Side-chain chemistry at the interface of an antibody Fv and a GRAM domain-containing protein

An aspartate in a surface loop of a GRAM domain-containing protein from Streptosporangiaceae faces the starting antibody Fv, held by arginines from both its heavy and light chains. All structures and outcomes described here are computed predictions for the interface, not measurements.

Target sequence: MDEQELAKIFRDTDLVPAPGESVLHKGVANLWAGPEAVGGRLWLTSRVLVFRSHAVNVQTGVWAWPLEEIVSTAPVNTLGIVPNGLEVVLRNGERVRFVVRKRRAWMQAIQHANG

Starting Fv: VH: QVKLQQSGAEFVKAGASVKLSCKTSGYTNTFLNIHWVKQSPGQGLEWIGEIYTGFGDTNYNQKFKGKATLTVDKSSSTAYMHLNSLTSEDSAVYYCTSRNIKVASWGQGTTVTVSS VL: DIELTQSPLSLPVSLGDQASISCTSSQSVRLGNGSNSLHWYLQKPGQSPKLLIYTISNRASGVPDRFSGSGSGTDFTLKISRVEAADLGIYFCSQRFGSTVTFGGGTKLEIK

Computed backbone of the complex, before any changes:
């Protein structure tokens, strides 16, 4: 069920599942945390974008960005040429970069959820 | 909106234990996290820990490990905090609270007074 | 362990003044790039705390636009552009780092 999946995704966050909340998109991702890339999984729900690292990474943890904090997304090529980078621009001016599969699908999903 | 109703004031002797309750109601998912917070007289807020009601998982402030034990009874939608080996330093108002992104619910607080 | 240091501890104001309250974290939010769990609460006398600002800069429902939050890294600020009597009380910041939550020591906003 979506609620049980959401509860696991939201472990160690300030979040609990909301009525009617669902997972809209998910996949394997890398998050750039300064000079290092952190491997994990990325989820988009009807309220939030959540990244969870897995335990074998140098950095571990969970990151959550409420959709109302996301201003825009843009493609960014890794090393200038590899078309797998996704940049999320936040209201506070911060920019978060991910490496994902099918980045256009991610951008579309985020835009639709913010809609 | 989740509503949190806490149990009444406790007047106990040093060395005793107390079990505080926090009953949830209203529009809620099956899965909540309930935080417990201590406020000593004239002082700020100290986070004690949290419990995730669906799985019973807990996180504790290291300072309160061994002092506080958090549990939940799903059938009654009630979270509990057990405080053991009470001293005068445990005299405080204890809150339960639940937050979900832009909404937060706080219980009304339970005053615990420990006498020697 | 993460500590949150609030400044000032007491902030006397006249009604209509601008007020500014600081919250400084003892540890950089390096792992929290984009995941900003810093929140502000107001506790009025005899009441439970209430959420005022979530995730650095977002006002909770019913919070007037004279309240604004800002900051990044270790330094965060709450501003009240024009203090009203209803704004008096104790302000707390809080922050989550993984499995740990911390509160600041509080700032009492009071009349001169």
């Amino acid at each position: 069920m979506d609620e049980q999946e959401l509860a696991k995704i939201f472990r160690d966050t300030d979040l609990v599942p909301a009525p009617g909340e669902s997972v809209l998109h998910k996949g394997v991702a890398n998050l750039w945390a300064g000079p290092e890339a952190v491997g994990g999984r990325l989820w988009l729900t009807s309220r939030v974008l959540v990244f969870r690292s897995h335990a074998v990474n140098v950095q571990t943890g969970v990151w959550a960005w409420p959709l109302e904090e996301i201003v825009s997304t843009a493609p960014v090529n890794t090393l200038g040429i590899v078309p797998n980078g996704l940049e999320v621009v936040l209201r506070n001016g911060e920019r978060v970069r991910f490496v994902v599969r099918k980045r256009r699908a991610w951008m579309q999903a985020i835009q639709h959820a913010n809609g | 909106q989740v509503k949190l109703q806490q149990s009444g004031a406790e007047f106990v002797k040093a060395g005793a234990s107390v079990k505080l309750s926090c009953k949830t109601s209203g529009y809620t998912n099956t899965f909540l996290n309930i935080h417990w917070v201590k406020q000593s007289p004239g002082q700020g807020l100290e986070w004690i820990g949290e419990i995730y009601t669906g799985f019973g998982d807990t996180n504790y402030n290291q300072k309160f490990k061994g002092k506080a034990t958090l549990t939940v009874d799903k059938s009654s939608s009630t979270a509990y905090m057990h405080l053991n080996s009470l001293t005068s330093e445990d005299s405080a108002v204890y809150y339960c609270t639940s937050r979900n992104i832009k909404v937060a619910s706080w219980g009304q607080g339970t005053t615990v007074t420990v006498s020697s | 362990d993460i500590e949150l240091t609030q400044s000032p501890l007491s902030l006397p104001v006249s009604l209509g003044d601008q007020a500014s309250i600081s919250c400084t974290s003892s540890q950089s939010v390096r792992l929290g790039n984009g995941s900003n769990s810093l929140h502000w609460y107001l506790q009025k006398p005899g009441q439970s705390p209430k959420l005022l600002i979530y995730t650095i800069s977002n006002r909770a429902s019913g919070v007037p636009d004279r309240f604004s939050g800002s900051g990044s890294g270790t330094d965060f600020t709450l501003k009240i552009s024009r203090v009203e009597a209803a704004d008096l009380g104790i302000y707390f910041c809080s922050q989550r780092f993984g499995s740990t939550v911390t509160f600041g020591g509080g700032t009492k906003l009071e009349i001169k």

Numbering is sequential along each chain. H: and L: mark the binder's heavy and light chains, and target residues, such as that aspartate, D14, have no prefix. Each round modifies the template, the best design so far.

Round 1 makes H:N100D in CDR-H3, where the asparagine hydrogen-bonds to R47 and the V16 backbone. The result is a predicted gain, and the substitution enters the template. Aspartate keeps the V16 contacts and forms a salt bridge with R47, so the benefit probably comes from adding a complementary charge without changing shape.

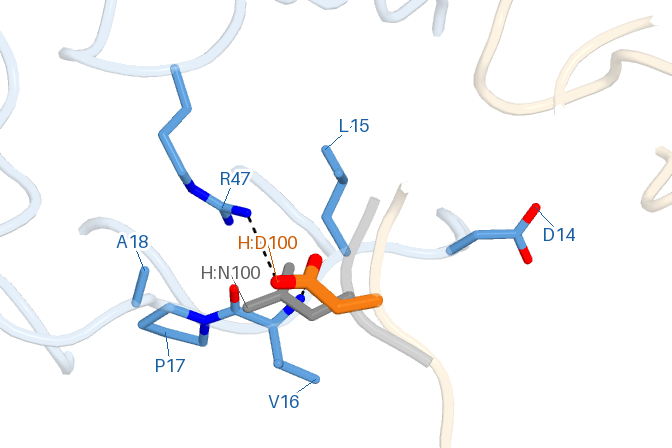
H:N100D, with the old side chain in gray, the new one in orange and target residues including V16 and R47 in blue. Throughout, dashed lines are the polar contacts of just the one model drawn; the description keeps to bonds found in a majority of the models.

Round 2 combines H:N33I, L:N33W and L:Y54N. H:N33 grazes T13 and V16, L:N33 lies against W63 and bonds to the V62 backbone, and the framework residue L:Y54 hydrogen-bonds to E68. Predicted binding is reduced. Isoleucine settles against V16, but the light-chain hydrogen bonds disappear, which may outweigh that packing.

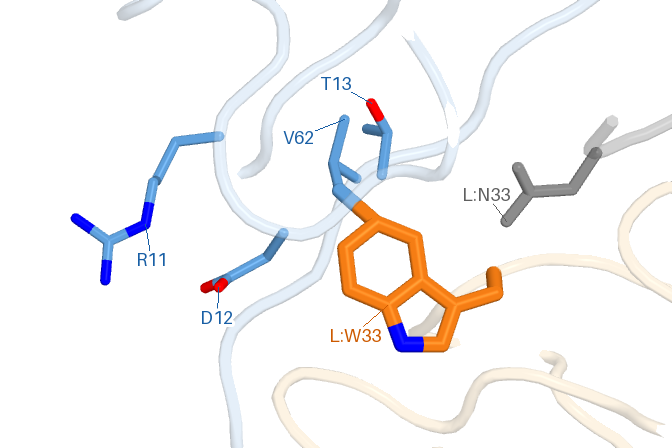
L:N33W near T13 and V62, with the old binder laid onto the new pose.

Round 3 introduces H:D57Q, L:G34A and L:R96H. H:D57 pairs with R11, L:G34 bonds to the A64 backbone, and L:R96 contacts D12 and T13 while salt-bridging D14. The predicted loss is large. The variant cannot be placed reliably, so its contacts are unknown. Removing the salt bridges is a plausible cause, though no substitution is isolated.

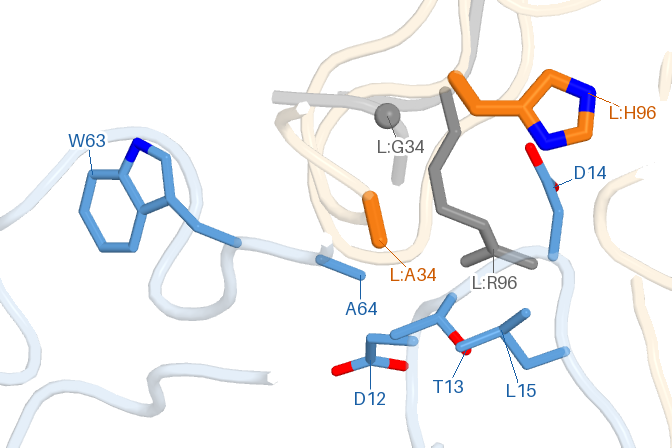
L:G34A and L:R96H near D12, D14 and A64, with the variant laid onto the template's pose.

Round 4 tests H:Y27E, H:Y52L and H:F55Y. H:Y27 bonds to the P17 backbone, H:Y52 rests on R11 and bonds to the D12 backbone, and H:F55 covers A7 and K8. The variant comes out behind in the prediction. The new tyrosine meets Q4 and A7, while glutamate and leucine only brush the target. Their lost contacts may together account for the decline.

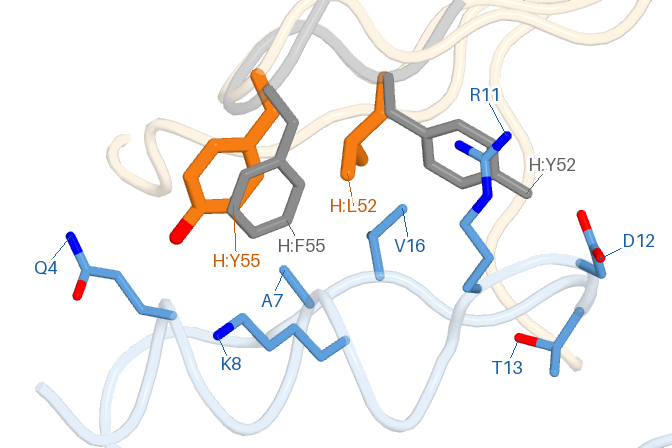
H:F55Y and H:Y52L beside Q4, A7, R11 and D12.

Round 5 makes H:F31Y, L:G32S and L:G34A. The phenylalanine sits among E3, Q4, A7 and P17, and the glycine backbones bond to W65 and A64, respectively. Predicted binding is essentially unchanged, and the template stays. These contacts all survive, suggesting that the modest additions fit. Alanine also reaches P66, while L:R30 leaves A33.

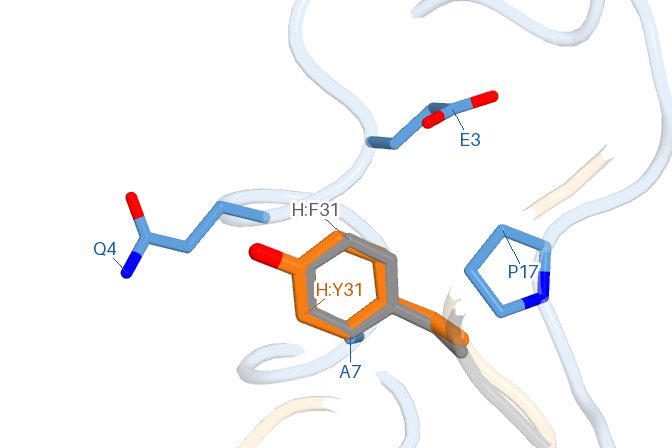
H:F31Y among E3, Q4, A7 and P17.

Round 6 alters CDR-L1 with L:R30Y, L:L31M and L:N36S. The arginine lies against A33 and W63, the leucine meets E94, and the asparagine skims T60. The prediction is about level, and nothing is carried forward. Methionine takes over the A33 and W63 packing that tyrosine largely gives up, so the changes may cancel.

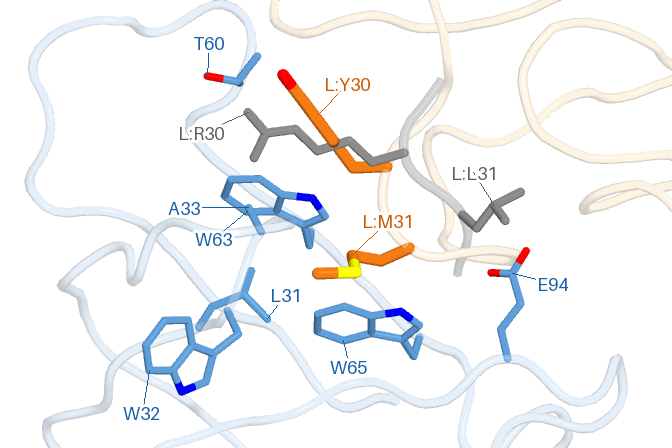
L:L31M and L:R30Y near A33, W63 and E94.

Round 7 brings together H:F31R, H:F55Y and L:N36H. H:F31 spans E3, Q4, A7 and P17, H:F55 touches A7 and K8, and L:N36 scarcely reaches T60. The modelled interface deteriorates. Arginine salt-bridges E3 but abandons the ring's other partners, histidine finds no lasting contact, and H:Y52 moves from R11 and D12 to A7 and P17. One charge pair may be a poor exchange for broad aromatic packing.

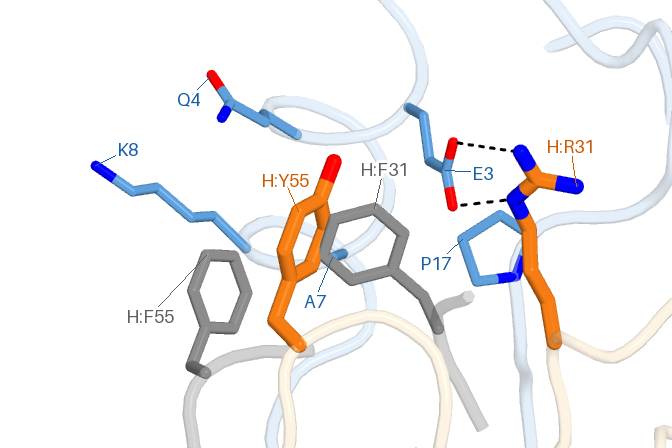
H:F31R and H:F55Y beside E3, Q4, A7 and P17.

Round 8 applies H:Y52R, H:I101Y and L:G34A. The old tyrosine contacts R11 and the D12 backbone, the isoleucine rests on L15 and P66, and the glycine bonds to A64. The variant outperforms the template in silico and replaces it. The pose shifts, with L:L31, L:N33, L:A34 and L:S35 making backbone hydrogen bonds to V62. H:Y101 retains the packing and bonds to the D14 backbone, while H:R52 bonds to the A7 backbone despite lying near the positive R11. Closer pairing with the target's strand may contribute, but the credit belongs to the combination.

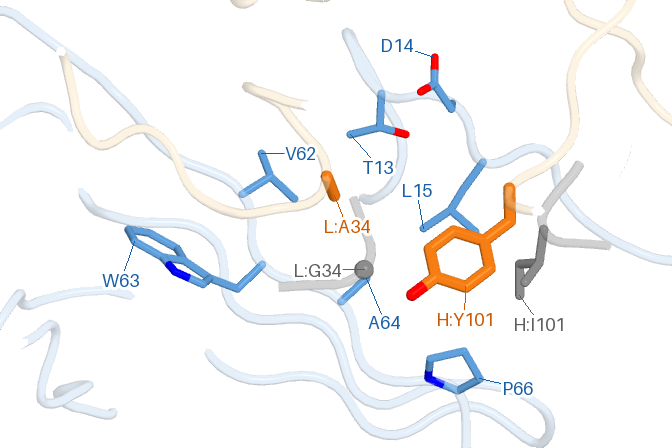
H:I101Y and L:G34A with D14, L15, V62 and P66.

Round 9 makes H:Y27V, at a CDR-H1 position that now has no persistent target contact. There is no appreciable predicted change, and tyrosine stays. Valine is equally detached, which probably explains the indifference.

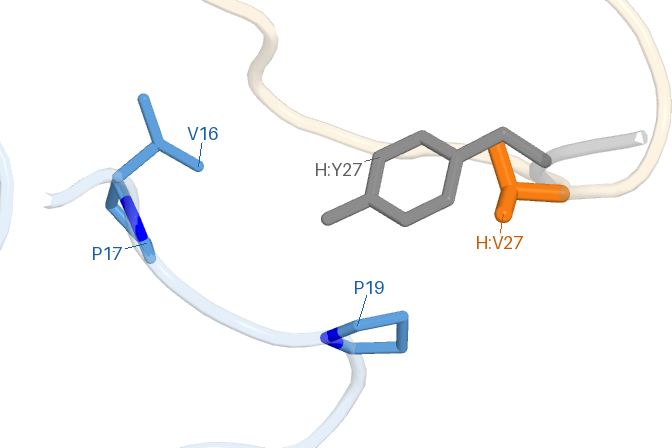
H:Y27V with V16, P17 and P19.

Round 10 combines H:N33L, H:V103I and L:G32S. The asparagine lightly touches T13 and V16, the valine has no stable partner on the target, and the glycine grazes V62 and W63. The modelled interface improves, and all three join the template. Leucine presses against D14, while isoleucine and serine make little or no contact. H:R52 no longer crowds R11 and bonds to the backbone of F10, T13 and L15. Better packing and relief of charge repulsion could both help.

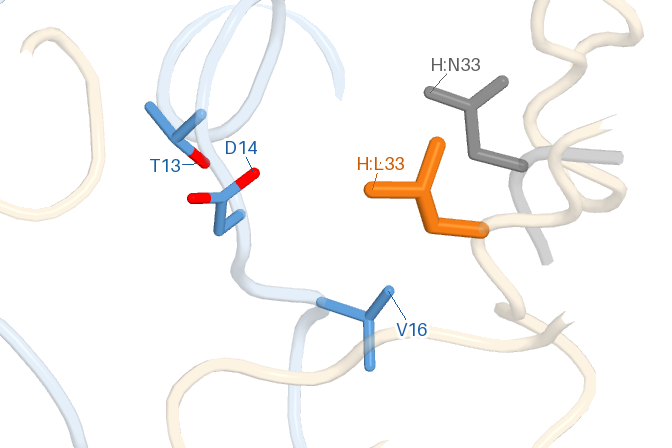
H:N33L beside T13, D14 and V16.

Round 11 tests H:Y101D alone. The tyrosine covers L15, P66 and E69, hydrogen-bonding to E69 and, through its backbone, to D14. This gives a predicted loss. Aspartate retains only L15, and the neighbouring H:D100 loses V16 and R47. A short acid probably cannot cover this partly nonpolar patch as isoleucine and tyrosine do, and E68 and E69 may repel it.

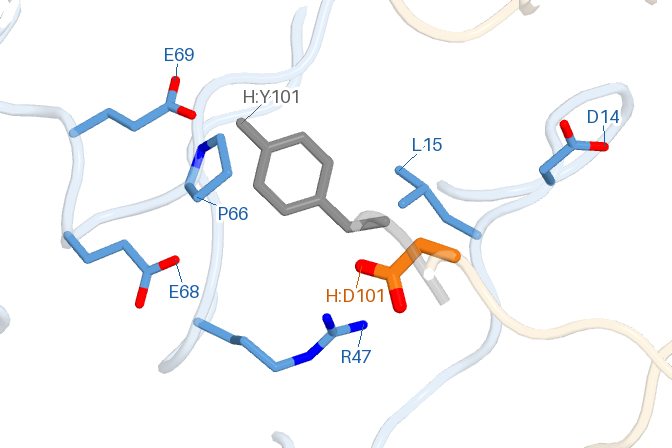
H:Y101D near L15, R47, P66 and E69.

Round 12 makes H:R52Q, replacing the arginine bonded to the backbone of F10, T13 and L15. Predicted binding holds roughly steady, and the template keeps arginine. Glutamine merely brushes A7, while H:T30 gains a hydrogen bond to E3. Either that compensates or the arginine's bonds are worth less than they appear.

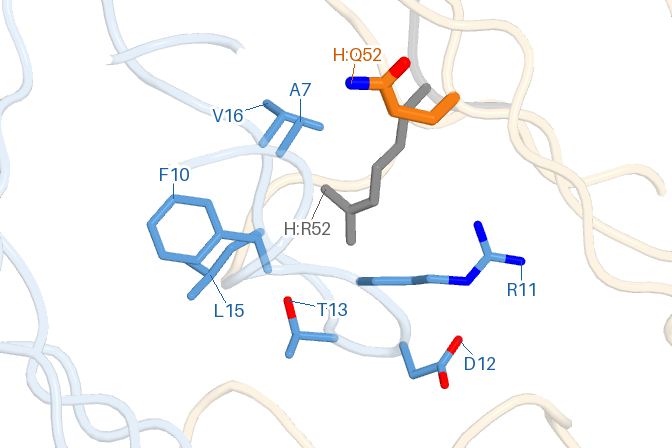
H:R52Q with A7, F10, T13 and L15.

Round 13 introduces H:F55S, L:A34K and L:S35L. The phenylalanine meets Q4 and A7, the alanine engages D14, L15 and A64, and the serine contacts T13 and V62. The variant is about even in silico and is not adopted. H:S55 loses contact and H:Y101 loses its E69 hydrogen bond, but lysine reaches W65, P66 and E69, and leucine covers L15, A64 and P66. Both also bond to the A64 backbone, so CDR-L1 may offset the losses.

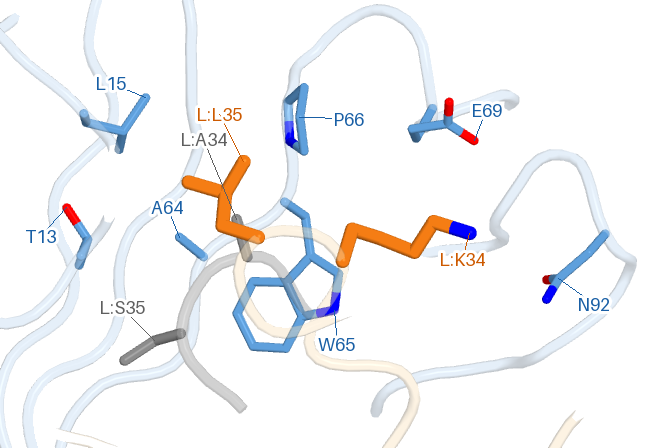
L:A34K and L:S35L near L15, A64, W65, P66 and E69.

Round 14 makes H:N29W, H:F55E and L:S35Y. The asparagine touches P19 and bonds to the P17 backbone, the phenylalanine lies on Q4 and A7, and the serine touches T13 and bonds to the V62 backbone. The variant underperforms in silico. Tryptophan disengages and glutamate makes only glancing contact. The new tyrosine covers L15, A64 and P66 without the backbone bond that serine or leucine makes, and H:Y101 again loses its E69 bond. Forfeiting bonds to the target's backbone is a possible cause.

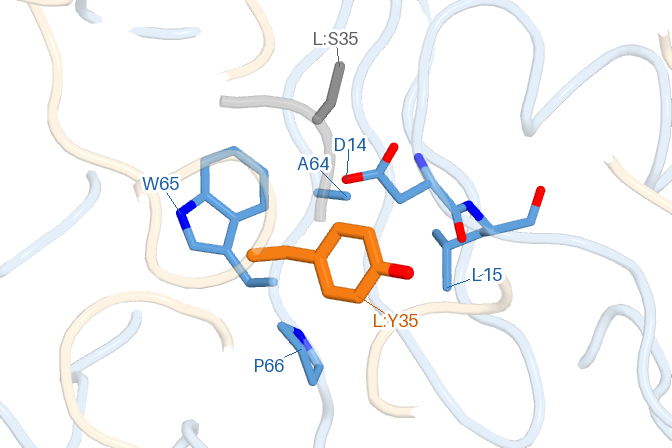
L:S35Y near L15, A64 and P66, with the old binder laid onto the new pose.

The best design is the template from round 10, which comes out far ahead of the start in the prediction and has a confidently modelled interface. It carries H:N33L, H:Y52R, H:N100D, H:I101Y, H:V103I, L:G32S and L:G34A.

Final Fv: VH: QVKLQQSGAEFVKAGASVKLSCKTSGYTNTFLLIHWVKQSPGQGLEWIGEIRTGFGDTNYNQKFKGKATLTVDKSSSTAYMHLNSLTSEDSAVYYCTSRDYKIASWGQGTTVTVSS VL: DIELTQSPLSLPVSLGDQASISCTSSQSVRLSNASNSLHWYLQKPGQSPKLLIYTISNRASGVPDRFSGSGSGTDFTLKISRVEAADLGIYFCSQRFGSTVTFGGGTKLEIK

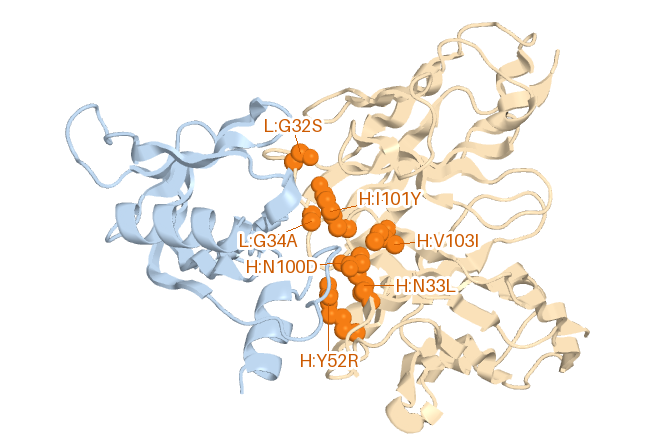
The final complex, with the target in pale blue, the binder in pale orange and side chains that differ from the start as orange spheres.

The predictions favor a binder that surrounds the D14 loop, here with L:R96, L:H39, H:R99 and H:L33. The clearest preferences lie in CDR-H3: an acid at H:100 to meet R47, and a bulky, largely nonpolar side chain at H:101 over L15 and P66. Beside them, H:K102 pairs with E68. Combined substitutions suggest, less firmly, an aromatic ring at H:31, a small hydrogen-bonding residue at H:29, and a CDR-L1 that bonds to the backbone of V62 and A64. H:27 accepts valine and H:52 accepts glutamine with little predicted effect.

The predictions most directly disfavor an acid at H:101. They also caution against removing the charged partners of the D14 loop or trading backbone-bonding side chains for large aromatics at H:29, L:33 and L:35, although those changes appear only alongside others.